# Fitting a minibinder to primosomal replication protein N

A phenylalanine sits just inside the start of the target's chain, offering a flat, oily ring at the foot of a helix. The target is primosomal replication protein N from Pasteurellaceae, possibly just one domain of it, and its partner here is a 75-residue minibinder. Every structure and binding effect below is computed, and none has been measured.

Target sequence: MYNFVSQIQQELAIFLPYREKLVTINSALFAKKTQKVTAFMQEIEATALLLHKQQTEEYLDVYSRKLFQQFEALYKVMIKLKVNNQTENMVFCSSFRFEKNIQALPPVKRLAEYKKALRALNEKISWLIKMSYTNGNENIQQQMQETEFRKQKCLKAIDELEEEILILRLNKKGA

Starting binder: SERRVREAVSTVRGMVDDLLEAMGGKPMSRSALVRLIENLARMRVFRMAAEQGLSPGEAERLYRAVVSELVAELD

The two are predicted to dock like this:
């Protein structure tokens, strides 16, 4: 038969992969703001022990609320650690191959390369949106801004090249 | 799902029963029991969301179902 403290220890098991990570939780819920995840886990266990010893409904409410709030705070930090780890370990790979010297290509072939680049940029934006659902960290936001900027430059280059191709066709017809 | 609700209800009920047993039968108001259920259910649902990849909407629906069922047991 499980007791309450043992159940809380089981709940805390999700943090074990990150136990040695040094993190900061800027909250009055914990004695220290910056410490290892395992030290935050020990504070939560201590709250669970205090809750289990309470003899009044007021203190049951106080300590059960503190327990949930501590768990939530550490959980949010763990999600940030998980997303950062995934971002560092995952490399976006374009499914496209690109010509090395695009500027040497005829205009029509250059346009095809630019349109291929646009598709690759759209794939990256979709990937970044998916990543942002788990954590909208500063790194993901910077990559989204950079990729959107590159997309706008690519669209402008496509527009200019389409105009160039049109001019070339009109000159050929006039010849 | 119904399975997730039953699992979460069972776990939270066990925690509440253990805490009430530790109090040795001292009286608790219904509102205090409801708050205790809510606090423990929040923690349990966060754990289940992490384990099972629940979206925020799925987690909120699970939480509401768990609390509703446990509060109904108080009557």
């Amino acid at each position: 038969m499980y007791n309450f403290v043992s159940q809380i220890q089981q709940e805390l098991a999700i943090f074990l992969p990150y136990r040695e990570k040094l993190v900061t939780i800027n909250s009055a819920l914990f004695a220290k703001k910056t410490q290892k995840v395992t030290a935050f886990m020990q504070e939560i266990e201590a709250t669970a022990l205090l809750l289990h010893k309470q003899q009044t409904e007021e203190y049951l409410d106080v300590y059960s609320r503190k327990l949930f709030q501590q768990f939530e705070a550490l959980y949010k930090v763990m999600i940030k650690l998980k997303v950062n780890n995934q971002t560092e370990n995952m490399v976006f790979c374009s499914s496209f191959r690109f010509e090395k010297n695009i500027q040497a290509l005829p205009p029509v072939k250059r346009l095809a390369e630019y349109k291929k680049a646009l598709r690759a940029l759209n794939e990256k934006i979709s990937w970044l949106i998916k990543m942002s659902y788990t954590n909208g960290n500063e790194n993901i936001q910077q990559q989204m801004q950079e990729t959107e900027f590159r997309k706008q430059k690519c669209l402008k280059a496509i527009d200019e090249l389409e105009e160039e191709i049109l001019i070339l066709r009109l000159n050929k017809k006039g010849a | 799902s119904e399975r997730r609700v039953r699992e979460a209800v069972s776990t939270v009920r066990g925690m509440v029963d253990d805490l009430l047993e530790a109090m040795g039968g001292k009286p608790m108001s219904r509102s205090a029991l409801v708050r205790l259920i809510e606090n423990l259910a929040r923690m349990r649902v966060f754990r289940m969301a992490a384990e099972q990849g629940l979206s925020p909407g799925e987690a909120e629906r699970l939480y509401r179902a768990v609390v509703s069922e446990l509060v109904a047991e108080l009557d």

That phenylalanine is target F4. In the starting model, binder helix 1 lies across it and target Q7, a binder loop passes target Q55 and E57, and helix 2 runs toward target F68, F71 and Y75. A script picks the swaps, and each variant is compared with the running best, initially the starting binder.

## Helix 2 and the target's glutamates

Does A32S with R44G favour binding or disfavour it? Prediction: neither, it seems. Serine keeps alanine's contact with target E57 and adds a hydrogen bond. Glycine gives up arginine's salt bridge to target E11, and binder R47 loses its bonds to the target backbone. Gains and losses may cancel, or none may matter much. The starting binder stays.

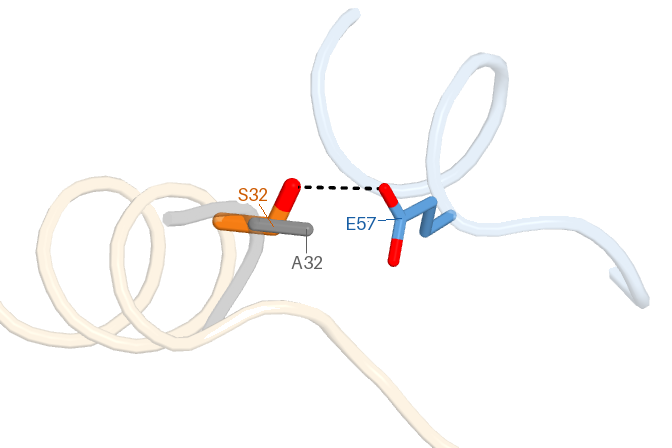
A32S beside target E57, with the old side chain gray, the new one orange and target residues blue. Each close-up shows one of several predicted models, with close polar atoms joined by dashes; the discussion ignores those that don't recur across predictions.

Is binding diminished in the L40F, M43Y variant? Prediction: no, it is about level. The larger ring at binder position 40 keeps target F4 and also reaches F68. Tyrosine 43 retains target F71, but trades methionine's contacts with I8 and L67 for F68 and a hydrogen bond to E11. Binder helix 1 meanwhile loses some contact with target F4 and Q7. Neither swap is kept.

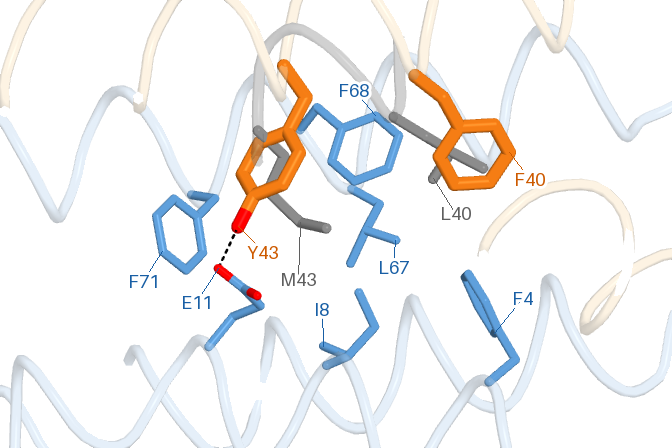
M43Y and L40F among target F4, I8, E11, L67, F68 and F71.

## Helix 1 and the target's N-terminus

If D18S were the only difference from the running best, would binding remain the same? Prediction: yes, roughly. Aspartate touches target N3 and F4 and bonds to the F4 backbone, a natural role for an acid at the start of a helix. Serine stays against target F4 but hydrogen-bonds to Q7 instead. One polar arrangement seems as serviceable as the other, and the aspartate remains.

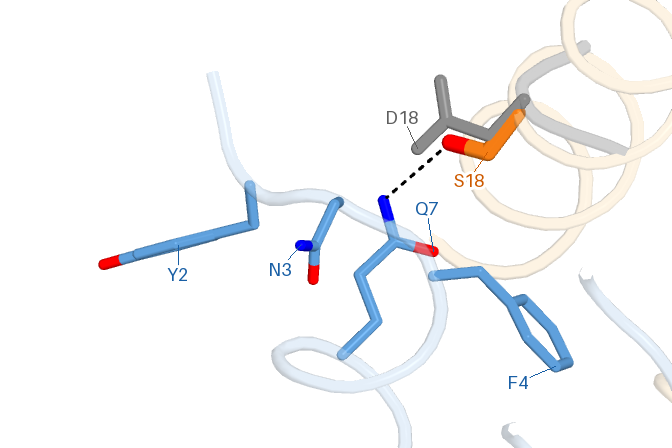
D18S near target Y2, N3, F4 and Q7.

Is T11V something I'd regret ordering, binding-wise? Prediction: no, it improves binding. Threonine and valine are nearly the same shape, and both rest against target Q7, so the contacts alone don't explain the gain. Replacing a hydroxyl with a methyl may make this side chain easier to shield from water. T11V joins the running best.

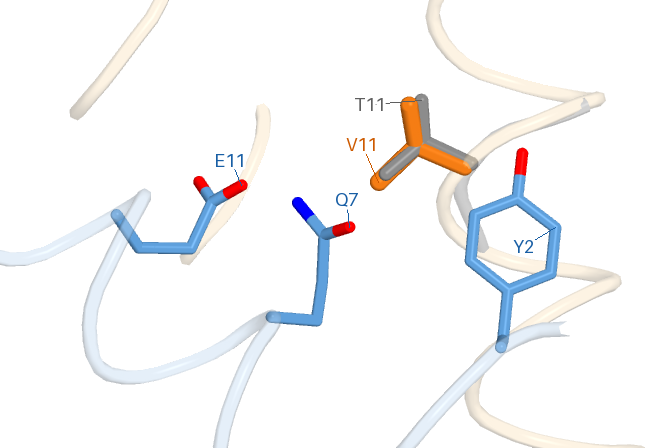
T11V with target Y2, Q7 and E11.

What's the binding outcome of G14L? Prediction: no meaningful shift. Glycine on binder helix 1 only grazes target Y2, whereas leucine reaches its ring. Farther off, binder N39 loses a hydrogen bond to target D61. A chain end is often mobile, which may limit the reward for covering it. The glycine stays.

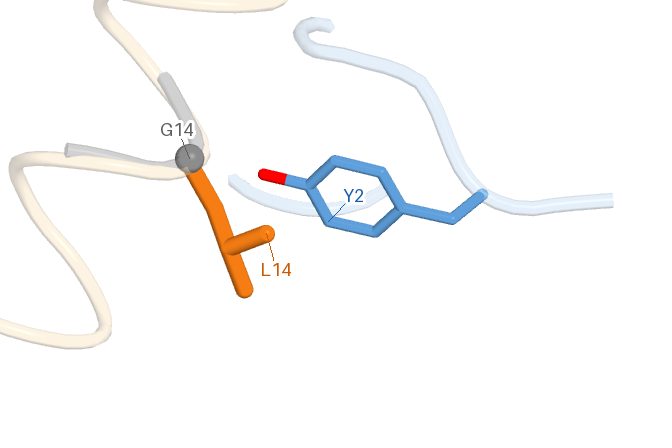
G14L next to target Y2.

## The aromatic patch under helix 2

Suppose someone swapped in V11P and F46R. Would that be an upgrade for binding? Prediction: no, more of a wash. Proline, usually awkward in a helix, nearly loses touch with target Q7. On helix 2, phenylalanine lies against target F71, E72 and Y75; arginine leaves F71, forms a salt bridge with E72 and bonds to Y75 through its own backbone. The separate effects are unknown, and neither swap is kept.

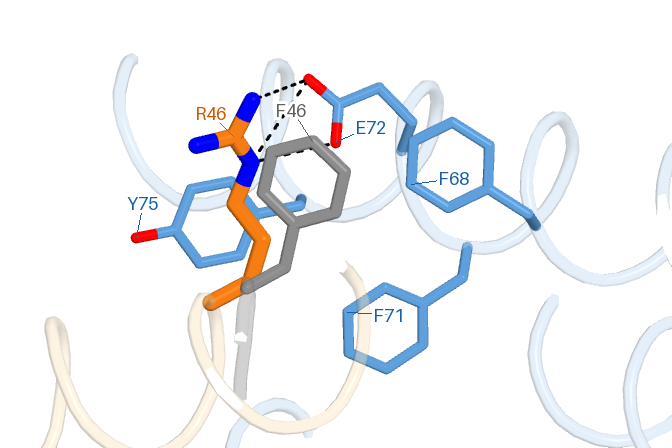
F46R facing target F68, F71, E72 and Y75.

Does M43I together with F46I favour binding or disfavour it? Prediction: it favours it. Isoleucine 43 keeps methionine's contacts with target L67, F68 and F71, exchanging I8 for E11. Isoleucine 46 meets target F71, E72 and Y75, as phenylalanine did. Nearby, binder R47 gains a salt bridge to target E11 while losing a bond to that residue's backbone.

Compact, branched side chains may fit this patch more comfortably, though neither swap can take the credit alone. Both join T11V in the running best.

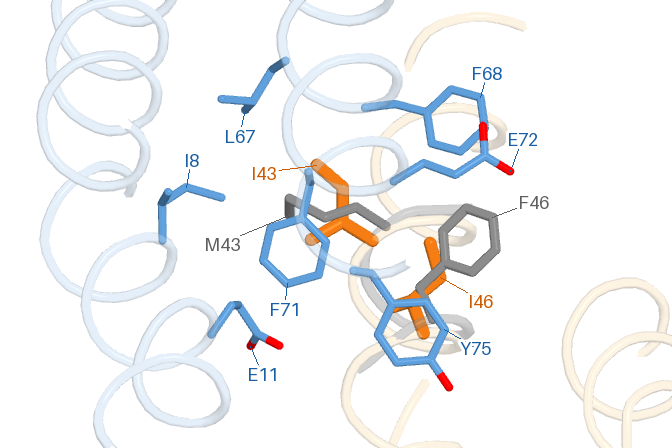
M43I and F46I against target I8, E11, L67, F68, F71, E72 and Y75.

## Around the connecting loop

Is binding diminished in the M23K, P56A variant? Prediction: no, it is essentially undiminished. Methionine, at the end of binder helix 1, touches target Q55, T56 and L60. Lysine, whose long stem is also oily, keeps Q55 and L60 and bonds to the Q55 backbone, while binder A22 and K26 lose their bonds to that glutamine. Position 56, on binder helix 3, has no lasting target contact either way. The running best stands.

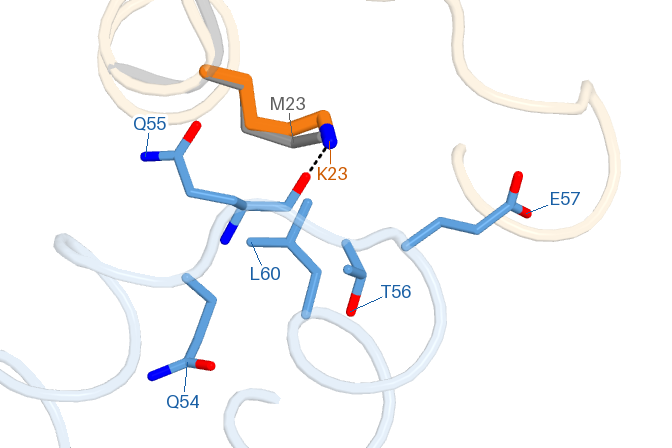
M23K alongside target Q54, Q55, T56, E57 and L60.

If K26S and N39L were the only differences from the running best, would binding remain the same? Prediction: yes, more or less. In the loop, serine is too short to keep lysine's hydrogen bond to target Q55. On helix 2, leucine gives up asparagine's bond to target S64, but still touches S64 and R65 and adds F68. The extra oily contact may offset the lost bonds. The pair is dropped.

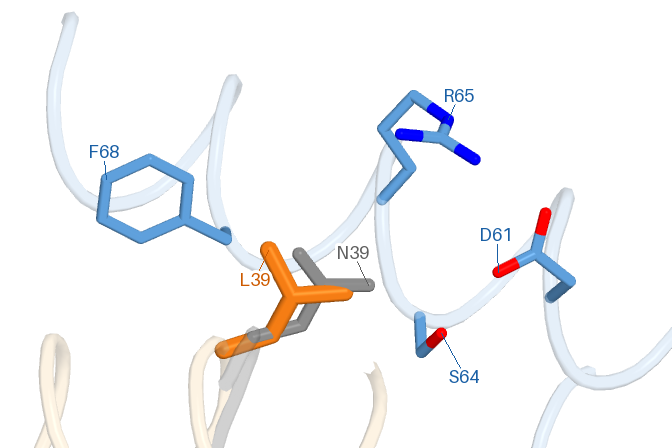
N39L near target D61, S64, R65 and F68.

## Across both contact helices

Is G14N something I'd regret ordering, binding-wise? Prediction: not really; binding is about unchanged. Glycine brushes target Y2, and asparagine finds no persistent partner. Taken with the leucine variant, this suggests that binder position 14 contributes little whether or not it reaches the target. Glycine is retained.

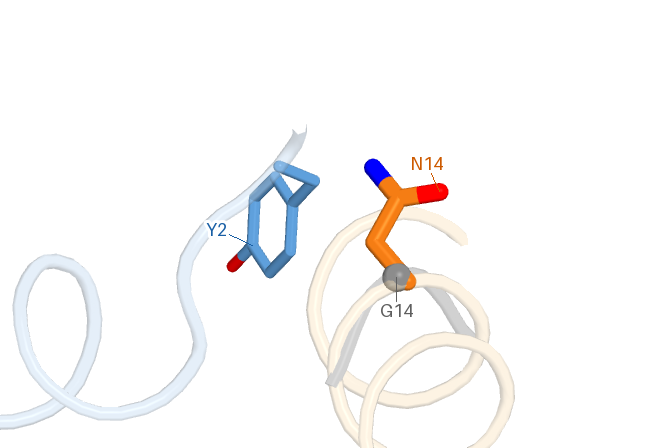
G14N with target Y2.

What's the binding outcome of L19V plus I46Y? Prediction: no real shift. Valine on helix 1 keeps target F4 and picks up L60, but loses leucine's contacts with L51 and H52. Tyrosine covers target F71, E72 and Y75, like isoleucine, and adds a hydrogen bond to E72. A ring is evidently tolerated at binder position 46 in this pairing, so smaller size alone may not explain the isoleucine pair's gain. Neither swap is kept.

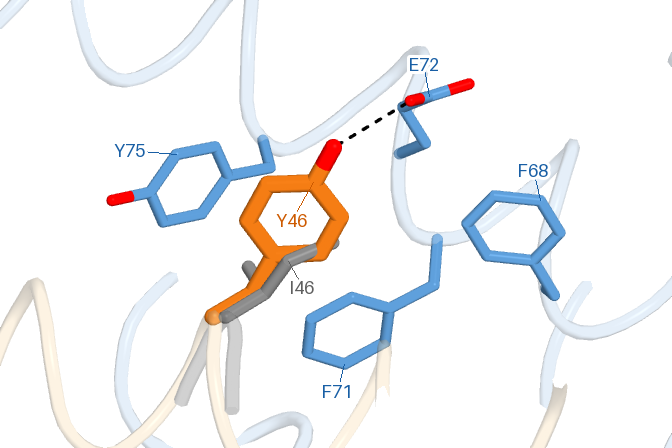
I46Y by target F68, F71, E72 and Y75.

Suppose someone swapped in D18N and R44N. Would that be an upgrade for binding? Prediction: no, about even. Asparagine 18 replaces aspartate's bonds to target H52 and the F4 backbone with bonds to Q7 and the Y2 backbone. Asparagine 44 turns the salt bridge with target E11 into a plain hydrogen bond. Neutral polar groups appear able to stand in for these two charges together. The running best is unchanged.

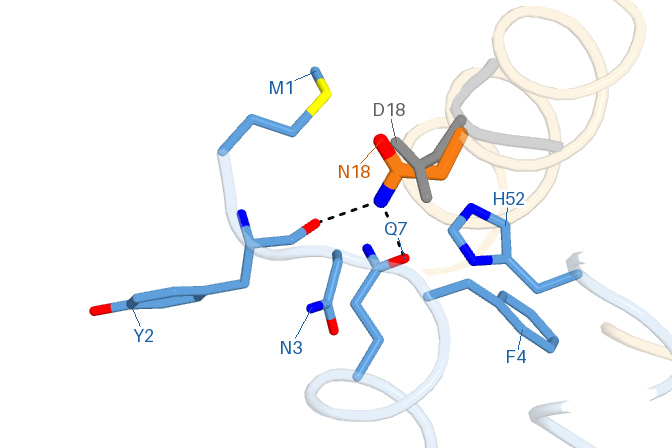
D18N among target M1, Y2, N3, F4, Q7 and H52.

Does R44H with I46R favour binding or disfavour it? Prediction: neither, apparently. Histidine stays against target E11, with a hydrogen bond in place of the salt bridge. Arginine 46 keeps target Y75 and pairs with E72, but leaves F71, as it did before. The new charge pair may simply repay what is lost. Both swaps are set aside.

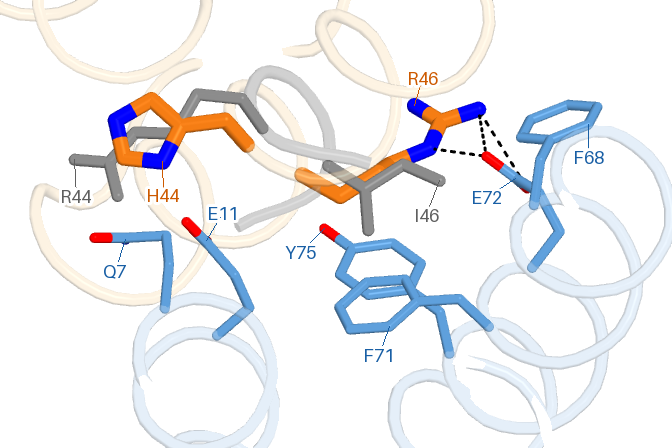
I46R and R44H with target Q7, E11, F68, F71, E72 and Y75.

## The rim near the target's glutamine loop

Is binding diminished in the P27A variant? Prediction: no, it holds about steady. This proline in the binder's loop just skims target E57, and alanine makes no regular contact. There is little to lose, and the proline's rigidity seems unimportant here. The swap is not carried forward.

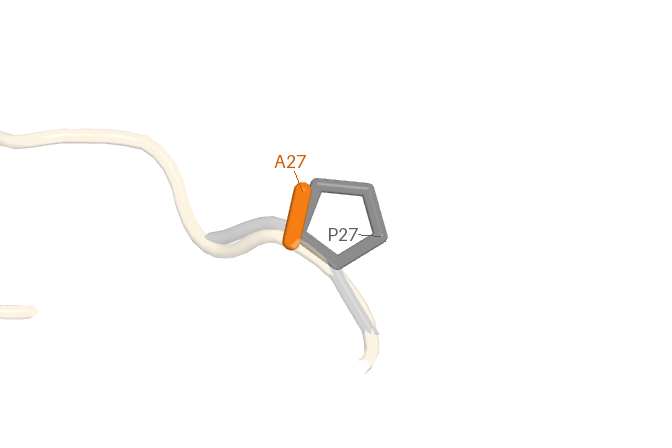
P27A, with no target residue close enough to be drawn.

If A22Q were the only difference from the running best, would binding remain the same? Prediction: yes, much the same. Binder position 22 bonds to target Q55 through its backbone, and that survives the swap. Glutamine's longer side chain also reaches target H52, but this contact may be too exposed to add much. Alanine stays.

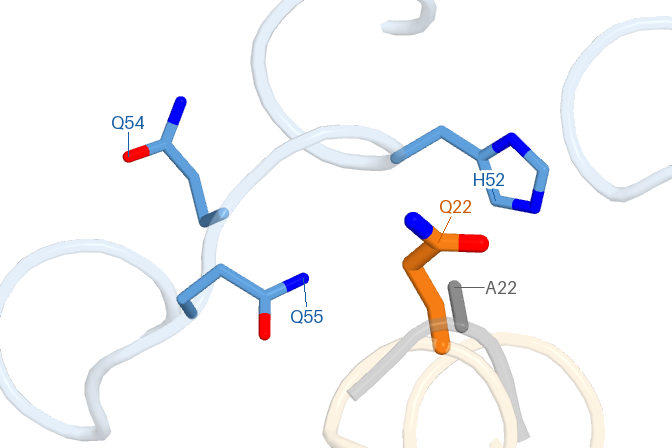
A22Q beside target H52, Q54 and Q55.

## What this target wants

The best design overall carries T11V, M43I and F46I. It is predicted to bind better than the starting binder, with a confidently modelled interface.

Final binder: SERRVREAVSVVRGMVDDLLEAMGGKPMSRSALVRLIENLARIRVIRMAAEQGLSPGEAERLYRAVVSELVAELD

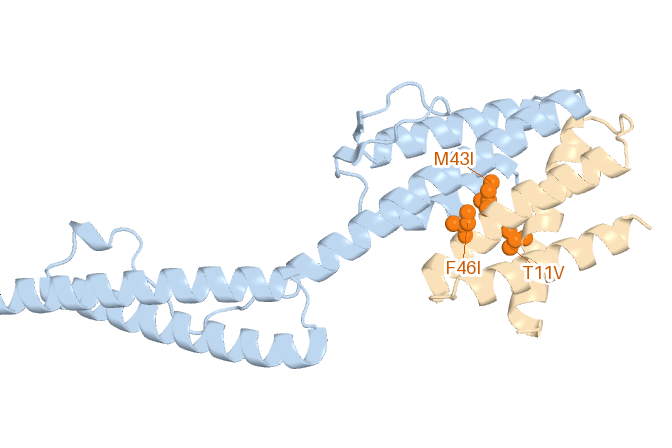
The final complex, with the target pale blue, the binder pale orange and side chains that differ from the start as orange spheres.

The predictions favour compact, branched, hydrophobic side chains in two places: valine at binder position 11, against target Q7, and isoleucines at 43 and 46, over the patch formed by target L67, F68, F71 and Y75. Only the valine's benefit was isolated. Binder M15, L19 and L40 supply oily cover for target F4, although no variant tests a polar residue there.

Around these, the models place polar partners: binder D18 at the target's N-terminal helix, S29 at target E57, R35 at target D61, and R44 and R47 at target E11. Positions 18 and 44 look permissive, while S29, R35 and R47 were never swapped.

No variant is predicted to be clearly worse, so the thing to avoid is counting every new contact as progress. Extra reach at binder positions 14 and 22 brings no predicted gain, nor do the pairs that put larger rings at 40 and 43 or give 46 a polar link to target E72. The predictions favour refining the fit of side chains already in the interface.